Researcher: This site on the transcriptional regulator MraZ mixes aromatic and aliphatic side chains with charged ones, so a binder has to cover greasy surface while leaving polar groups partnered or in water. The starting point is a 67-residue helical minibinder.

Target: MFMGTYYNSIDAKNRMIVPSEFREELGYECVITRSIDRCLTIYSMEEWNQQMEKISRLPESDESVRMFIRYTYANARKREFDKQGRIIIPPELIRYAGIEKELVTMGVMKRIEIWSREIWETPENAGTMDGEDFAAALKKYNF

Starting binder: MRIAERIIEAGEDPDLTEAAVAELRRRESDESTETQRAMLAQFAVFNDDNPEAVEGAQRMIDVLKRQ

Predicted structure:
């Protein structure tokens, strides 16, 4: 399980330090891919393999399934941490997430999210759920 | 508001599906509808413990297929 928010940056070689607290759970490698929200996600190999197992049960005779599989694998990269705990972010993922320099790196339960800091700090993303919206969500789920 | 939240809302209320699709298309205007459907399918798989996320993604996929 991943939690906490860290502020970091990419270097001139497109490397980022993954917080040591996250690396303790990830081990020596991880998968980085893109999210529908124009940010990046990091999964442990365990979580990634569980998701790929679900996908492997889909009927590959279906063209839509083949295209979804292609999309999923084409946009994911396995990365090993270097001695300083860094990974290289593929240039296409940097462009997808709009990353210039500054990052926000967050643990979100089973995944890590990486945002361009500039994009994260826009009003749409910087807002937290207000107390009334959060209370309503809790009621919906019997909390 | 994140697109993930729009998807979940579409799962809670089918009347919000067209608005959620419009938002996705606006944010991903340079991607084909095929890619947009693949993004929604991936979201559903990675969030399959949330029935509303799965339902919303499916509803939005269905709308995109008709366009």
């Amino acid at each position: 399980m991943f939690m906490g928010t860290y502020y970091n940056s990419i270097d001139a070689k497109n490397r980022m330090i993954v917080p040591s607290e996250f690396r303790e759970e990830l081990g020596y490698e991880c998968v980085i891919t893109r999210s529908i929200d124009r940010c990046l996600t990091i999964y442990s190999m365990e979580e990634w393999n569980q998701q790929m197992e679900k996908i492997s049960r889909l009927p590959e005779s279906d063209e839509s399934v083949r295209m979804f599989i292609r999309y999923t694998y084409a946009n994911a990269r396995k990365r090993e941490f270097d001695k300083q705990g860094r990974i290289i972010i593929p240039p296409e993922l940097i462009r997808y997430a709009g990353i210039e320099k500054e990052l926000v790196t967050m643990g979100v339960m089973k995944r890590i999210e990486i945002w361009s800091r500039e994009i994260w700090e826009t009003p749409e993303n910087a807002g937290t759920m207000d107390g009334e919206d959060f209370a309503a969500a809790l009621k919906k789920y019997n909390f | 508001m994140r697109i993930a939240e729009r998807i979940i809302e579409a799962g809670e209320d089918p009347d919000l599906t067209e608005a959620a699709v419009a938002e996705l298309r606006r944010r991903e205007s340079d991607e084909s509808t095929e890619t947009q459907r693949a993004m929604l399918a991936q979201f559903a798989v990675f969030n399959d413990d949330n029935p509303e996320a799965v339902e919303g993604a499916q509803r939005m996929i269905d709308v995109l297929k008709r366009q």

How should I read the variants?

Modeller: The structures are computed, and every effect on binding is a prediction, not a measurement. Each variant is made from and compared with the reference, the best design so far, initially the starting binder.

Researcher: Binder Met39, in helix 3, rests against target Ile36 and Tyr71. What does Met39Trp do?

Modeller: It is predicted to impair binding severely. The binder cannot be placed reliably, so there are no new contacts to interpret. The rigid indole may be too bulky here.

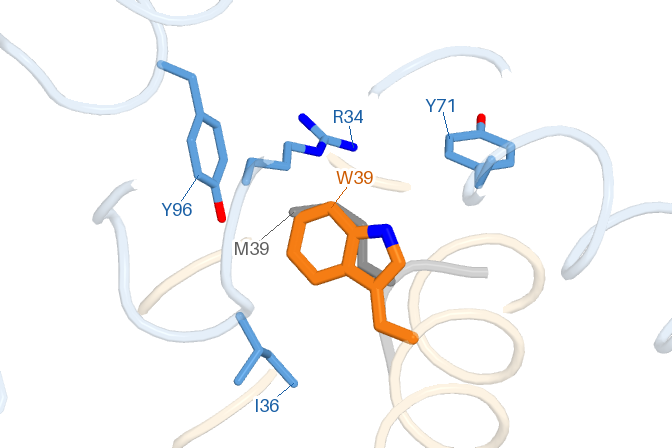
Met39Trp, with the old side chain gray, the new one orange, and target Arg34, Ile36, Tyr71 and Tyr96 blue. The close-ups each come from a single predicted structure, whose polar contacts are dashed; the text goes by what most predictions agree on, which may be fewer bonds.

Researcher: Asp48, in a binder loop, forms a salt bridge with target Lys54. What about Asp48Gln?

Modeller: Predicted binding is essentially unchanged. Glutamine lies against that lysine without pairing charges, which suggests the salt bridge is dispensable.

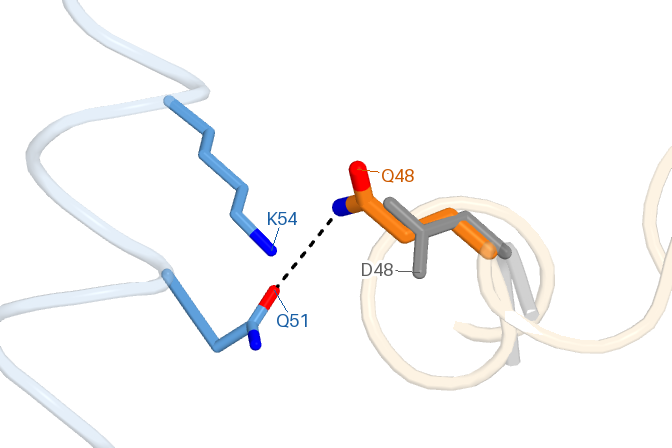
Asp48Gln beside target Gln51 and Lys54.

Researcher: Glu34Phe replaces a helix 3 glutamate that touches target Met67. How does it fare?

Modeller: About level with the reference in predicted binding. The ring meets the same methionine and nothing more, so it probably buries little extra target surface.

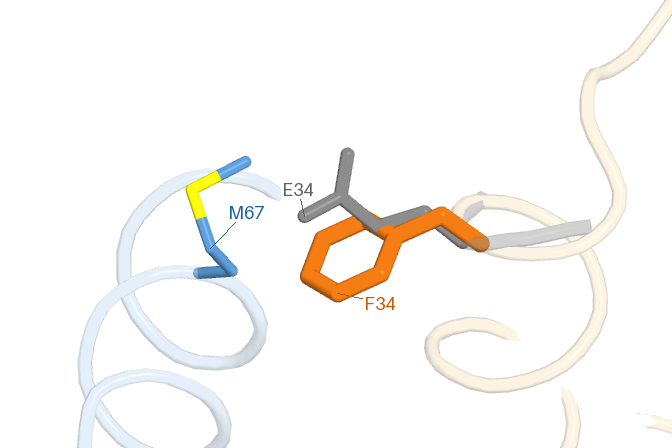
Glu34Phe next to target Met67.

Researcher: And Met39Ile, at the methionine contacting target Ile36 and Tyr71?

Modeller: That substitution is predicted to impair binding. Isoleucine keeps both partners, but contacts shift elsewhere, with binder Leu24 leaving target Ile36. Branching near the backbone may fit less well than methionine's flexible chain.

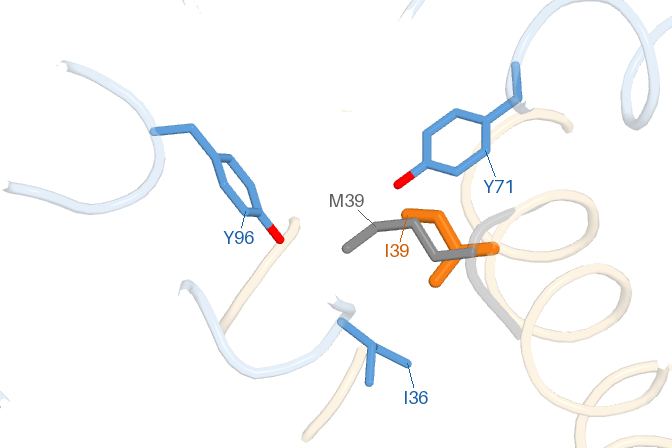
Met39Ile among target Ile36, Tyr71 and Tyr96.

Researcher: Binder Phe46, in helix 3, nestles among target Tyr43, Trp48, Gln51 and Met52. What follows from Phe46His?

Modeller: The prediction is impaired binding. Histidine hydrogen-bonds to target Tyr43 and Gln51 but loses Met52. Those bonds apparently do not repay the loss of a larger, nonpolar ring.

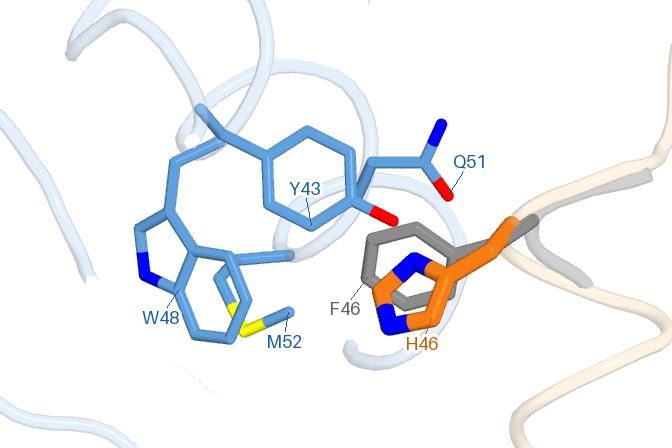
Phe46His with target Tyr43, Trp48, Gln51 and Met52.

Researcher: On the same helix, Gln42 leans on target Phe68 and Tyr71. What happens with Gln42Trp?

Modeller: It is predicted to impair binding. Tryptophan keeps both neighbours and also reaches target Thr33, Ser35, Tyr43 and Thr72. More contact need not mean a better fit: the indole may crowd these polar groups or shield them from water.

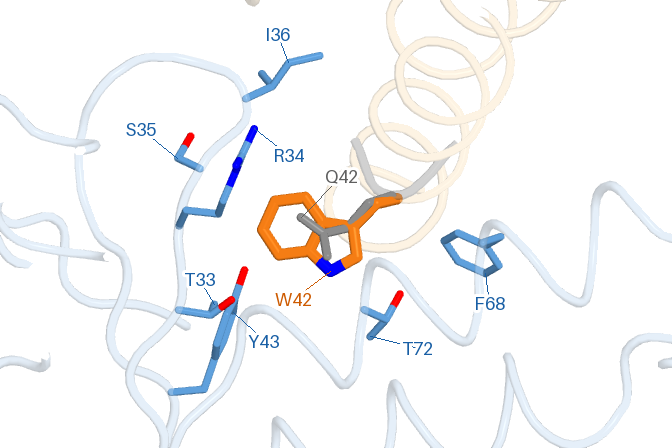
Gln42Trp near target Thr33, Ser35, Tyr43, Phe68 and Thr72.

Researcher: How does Met39Val compare, again replacing the methionine against target Ile36 and Tyr71?

Modeller: Valine is predicted to impair binding, although it touches both residues. Like isoleucine, it branches at the beta carbon and suits helices less well. Taken with tryptophan, this suggests the position prefers a slender, flexible chain.

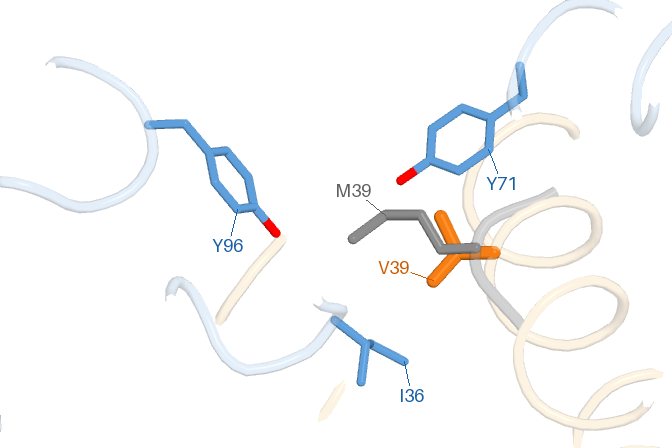
Met39Val alongside target Ile36, Tyr71 and Tyr96.

Researcher: Arg2, in the binder's opening loop, contacts target Asp37 and Trp115 and pairs with Glu113. What does Arg2Met change?

Modeller: Little, as far as predicted binding goes. Methionine gives up the salt bridge, keeps the other contacts and adds target Trp120, perhaps an even trade.

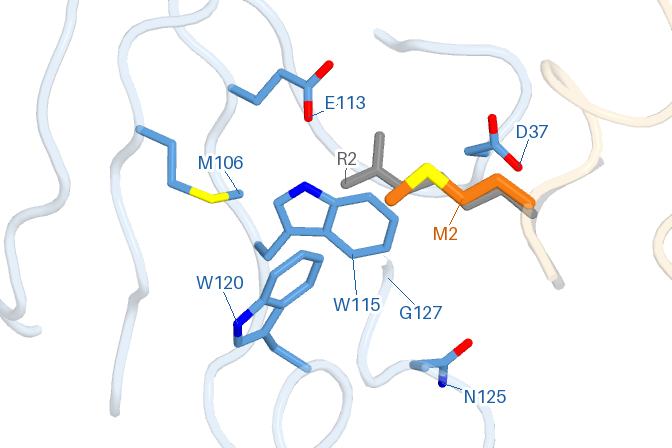
Arg2Met with target Asp37, Glu113, Trp115 and Trp120.

Researcher: Asp48Leu replaces the loop aspartate paired with target Lys54. What is the result?

Modeller: Binding is predicted to be impaired. Leucine still touches the lysine. Since uncharged glutamine is tolerated, the likely cost is lost polarity more than lost charge.

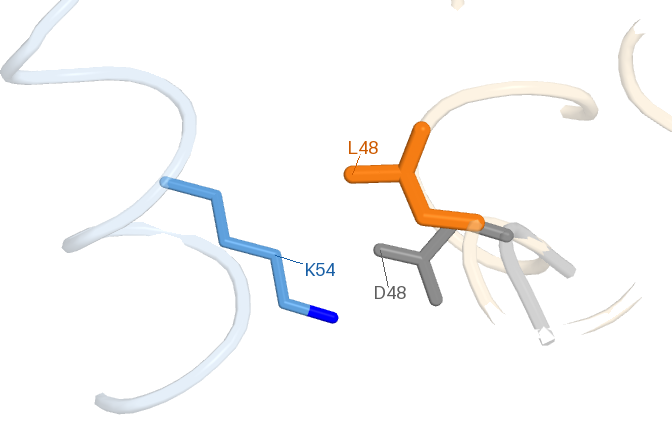
Asp48Leu beside target Lys54.

Researcher: What about Phe46Tyr, at the ring surrounded by target Tyr43, Trp48, Gln51 and Met52?

Modeller: This variant is predicted to impair binding, and its placement is too uncertain to describe contacts. Together with histidine, it suggests that this pocket disfavors polar rings.

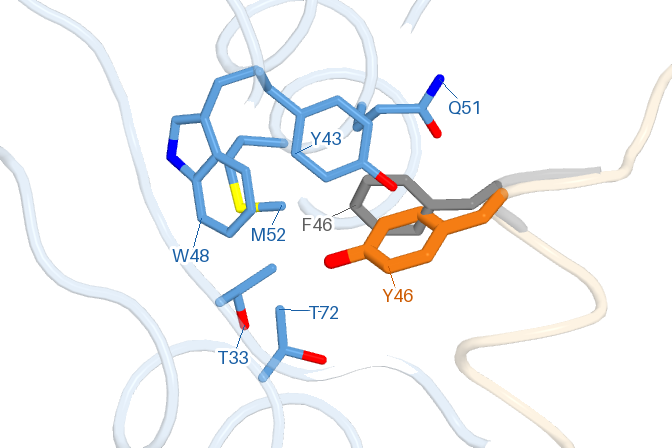
Phe46Tyr among target Tyr43, Trp48, Gln51 and Met52.

Researcher: Binder Ile3, in helix 1, touches target Ile36, and its backbone hydrogen-bonds to target Asp37. How does Ile3Asn do?

Modeller: Predicted binding holds steady. Asparagine preserves both interactions and adds a hydrogen bond to the backbone of target Ile36, possibly offsetting its lower hydrophobicity.

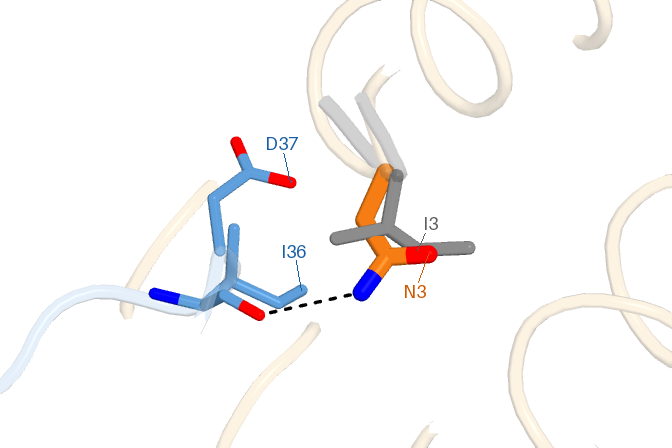
Ile3Asn next to target Ile36 and Asp37.

Researcher: And Arg2Gln, at the arginine that meets target Asp37, Trp115 and Glu113?

Modeller: No appreciable change in binding is predicted. Glutamine stays against target Asp37 and Trp115 without the bridge to Glu113. As with methionine, the positive charge seems optional.

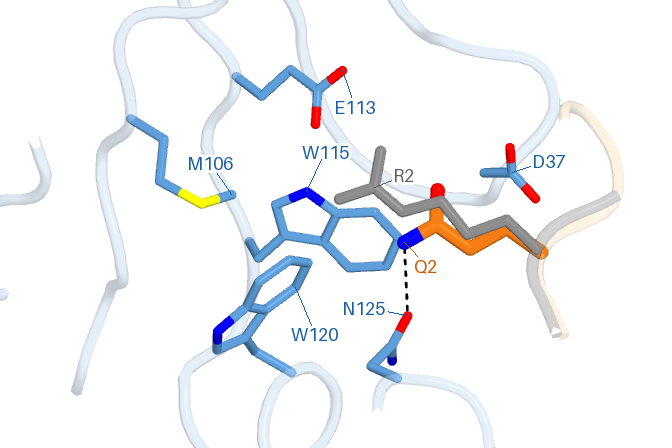
Arg2Gln near target Asp37, Glu113 and Trp115.

Researcher: Binder Leu40, in helix 3, also sits against target Ile36. What does Leu40Phe bring?

Modeller: Much the same predicted binding. The ring touches that isoleucine alone, so either hydrophobic side chain appears adequate.

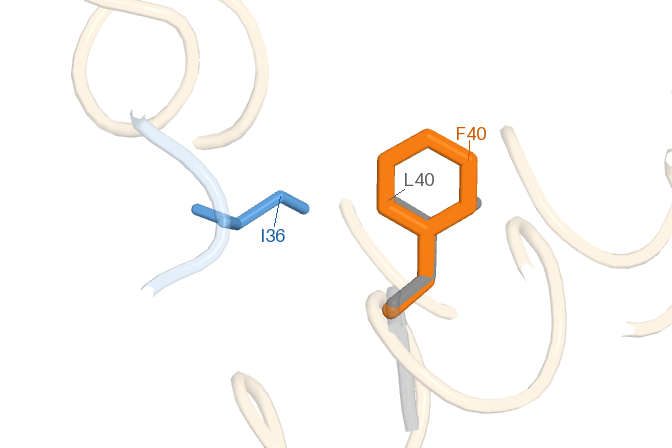
Leu40Phe beside target Ile36.

Researcher: Binder Ile7, in helix 1, only grazes target Ile36. What about Ile7Arg?

Modeller: It is predicted to impair binding greatly, and no dependable arrangement of the complex emerges. So faint a contact does not explain this. Arginine might put charge in a nonpolar spot or disturb the binder's own fold.

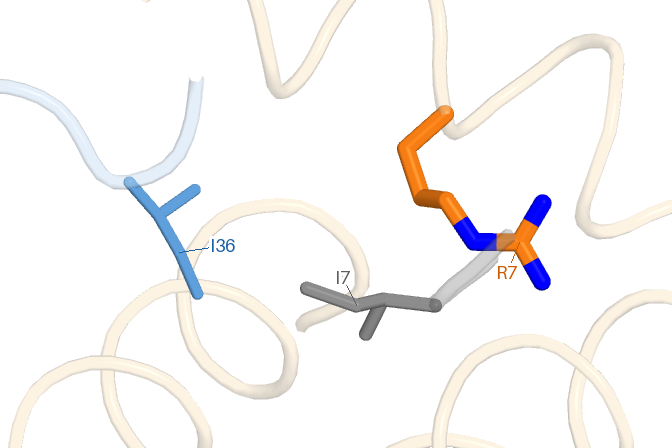
Ile7Arg laid onto the reference's pose, with target Ile36.

Researcher: Binder Ala38, in helix 3, touches target Tyr71. How does Ala38Leu fare?

Modeller: It is predicted to improve binding greatly, and replaces the starting binder as the reference. Leucine spans target Phe68 and Tyr71, while binder Thr35 and Met39 lose contact with that tyrosine. The longer nonpolar chain probably fills space beside the rings that a methyl group leaves empty.

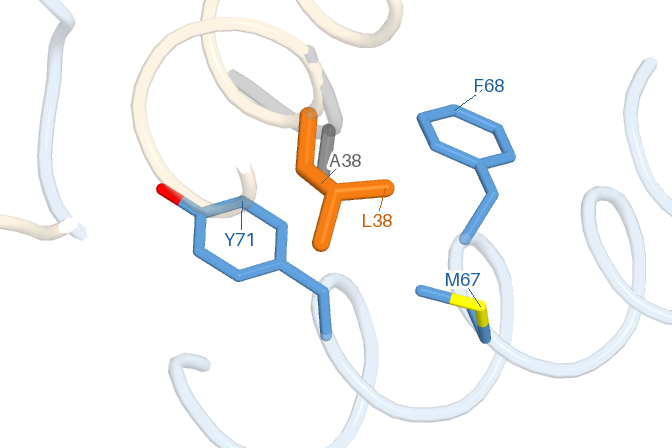
Ala38Leu with target Met67, Phe68 and Tyr71.

Researcher: Binder Ala4, in helix 1, hydrogen-bonds through its backbone to target Asp37. What does Ala4Ser do on this reference?

Modeller: Serine is predicted to improve binding, and is carried forward with Leu38. The backbone bond stays, and the hydroxyl adds its own to the same aspartate, plausibly securing the start of the helix. Binder Ile7 and Phe43 also settle against target Ile36.

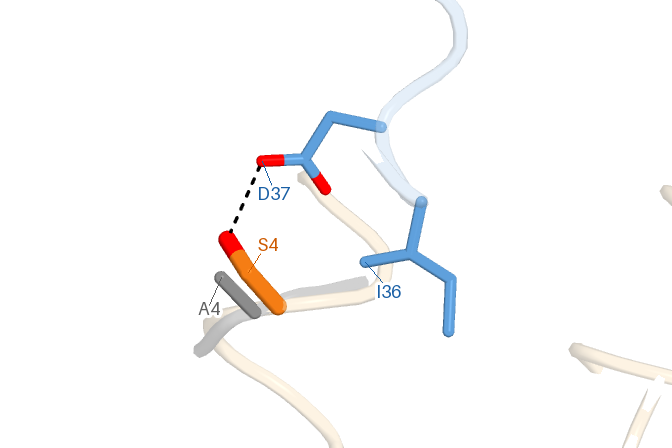
Ala4Ser beside target Ile36 and Asp37.

Researcher: Glu28, in the loop after binder helix 2, forms a salt bridge with target Arg38. What happens with Glu28His?

Modeller: Improved binding is predicted, so this substitution joins the reference. Histidine lies against that arginine and hydrogen-bonds to it, bonds to the backbone of target Ile36, and touches target Tyr96. A ring offering both packing and hydrogen bonds seems to suit this spot better than charge alone.

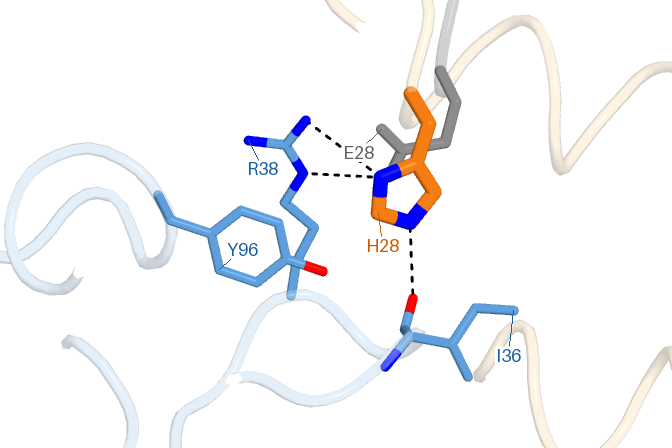
Glu28His among target Ile36, Arg38 and Tyr96.

Researcher: Binder Ala41, in helix 3, rests on target Phe68. What about Ala41Val?

Modeller: The predicted effect on binding is neutral, so alanine stays. Valine finds no partner beyond that phenylalanine, and its extra bulk apparently adds little.

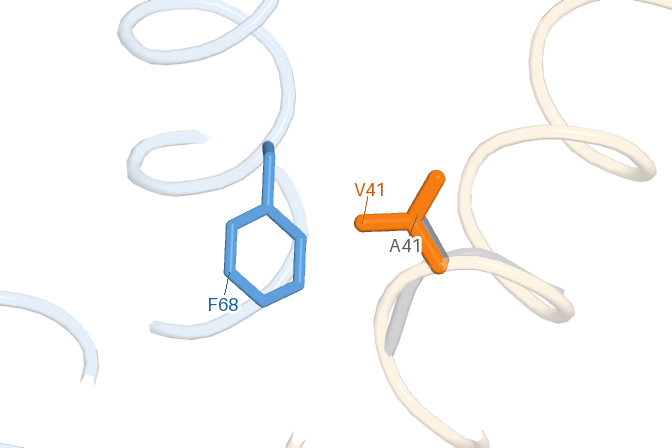
Ala41Val next to target Phe68.

Researcher: Which design comes out best overall?

Modeller: The one combining Ala38Leu, Ala4Ser and Glu28His. It is predicted to bind far better than the starting binder, and its interface is modelled with confidence.

Best design: MRISERIIEAGEDPDLTEAAVAELRRRHSDESTETQRLMLAQFAVFNDDNPEAVEGAQRMIDVLKRQ

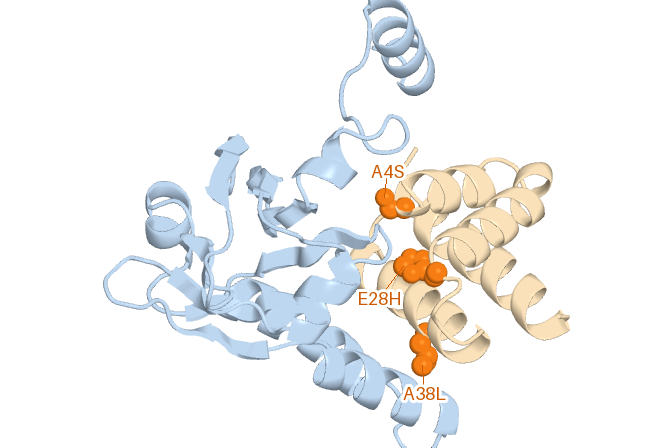
The whole final complex, with the target pale blue, the binder pale orange, and binder Ser4, His28 and Leu38 as orange spheres.

Researcher: What does this target want from a binder?

Modeller: The predictions favor closely fitted nonpolar side chains along binder helix 3: leucine at 38 against target Met67, Phe68 and Tyr71, flexible methionine at 39 against target Ile36, and phenylalanine at 46 among target Tyr43, Trp48, Gln51 and Met52. Around target Ile36, Asp37 and Arg38, they favor hydrogen-bonding partners, namely serine at binder position 4 and histidine at 28.

Binder positions 2, 3, 34, 40 and 41 tolerate the substitutions tried without predicted gain, and 48 appears to need polarity more than charge. The predictions argue against bulky or beta-branched residues at 39, tryptophan at 42, polar rings at 46, leucine at 48 and arginine at 7.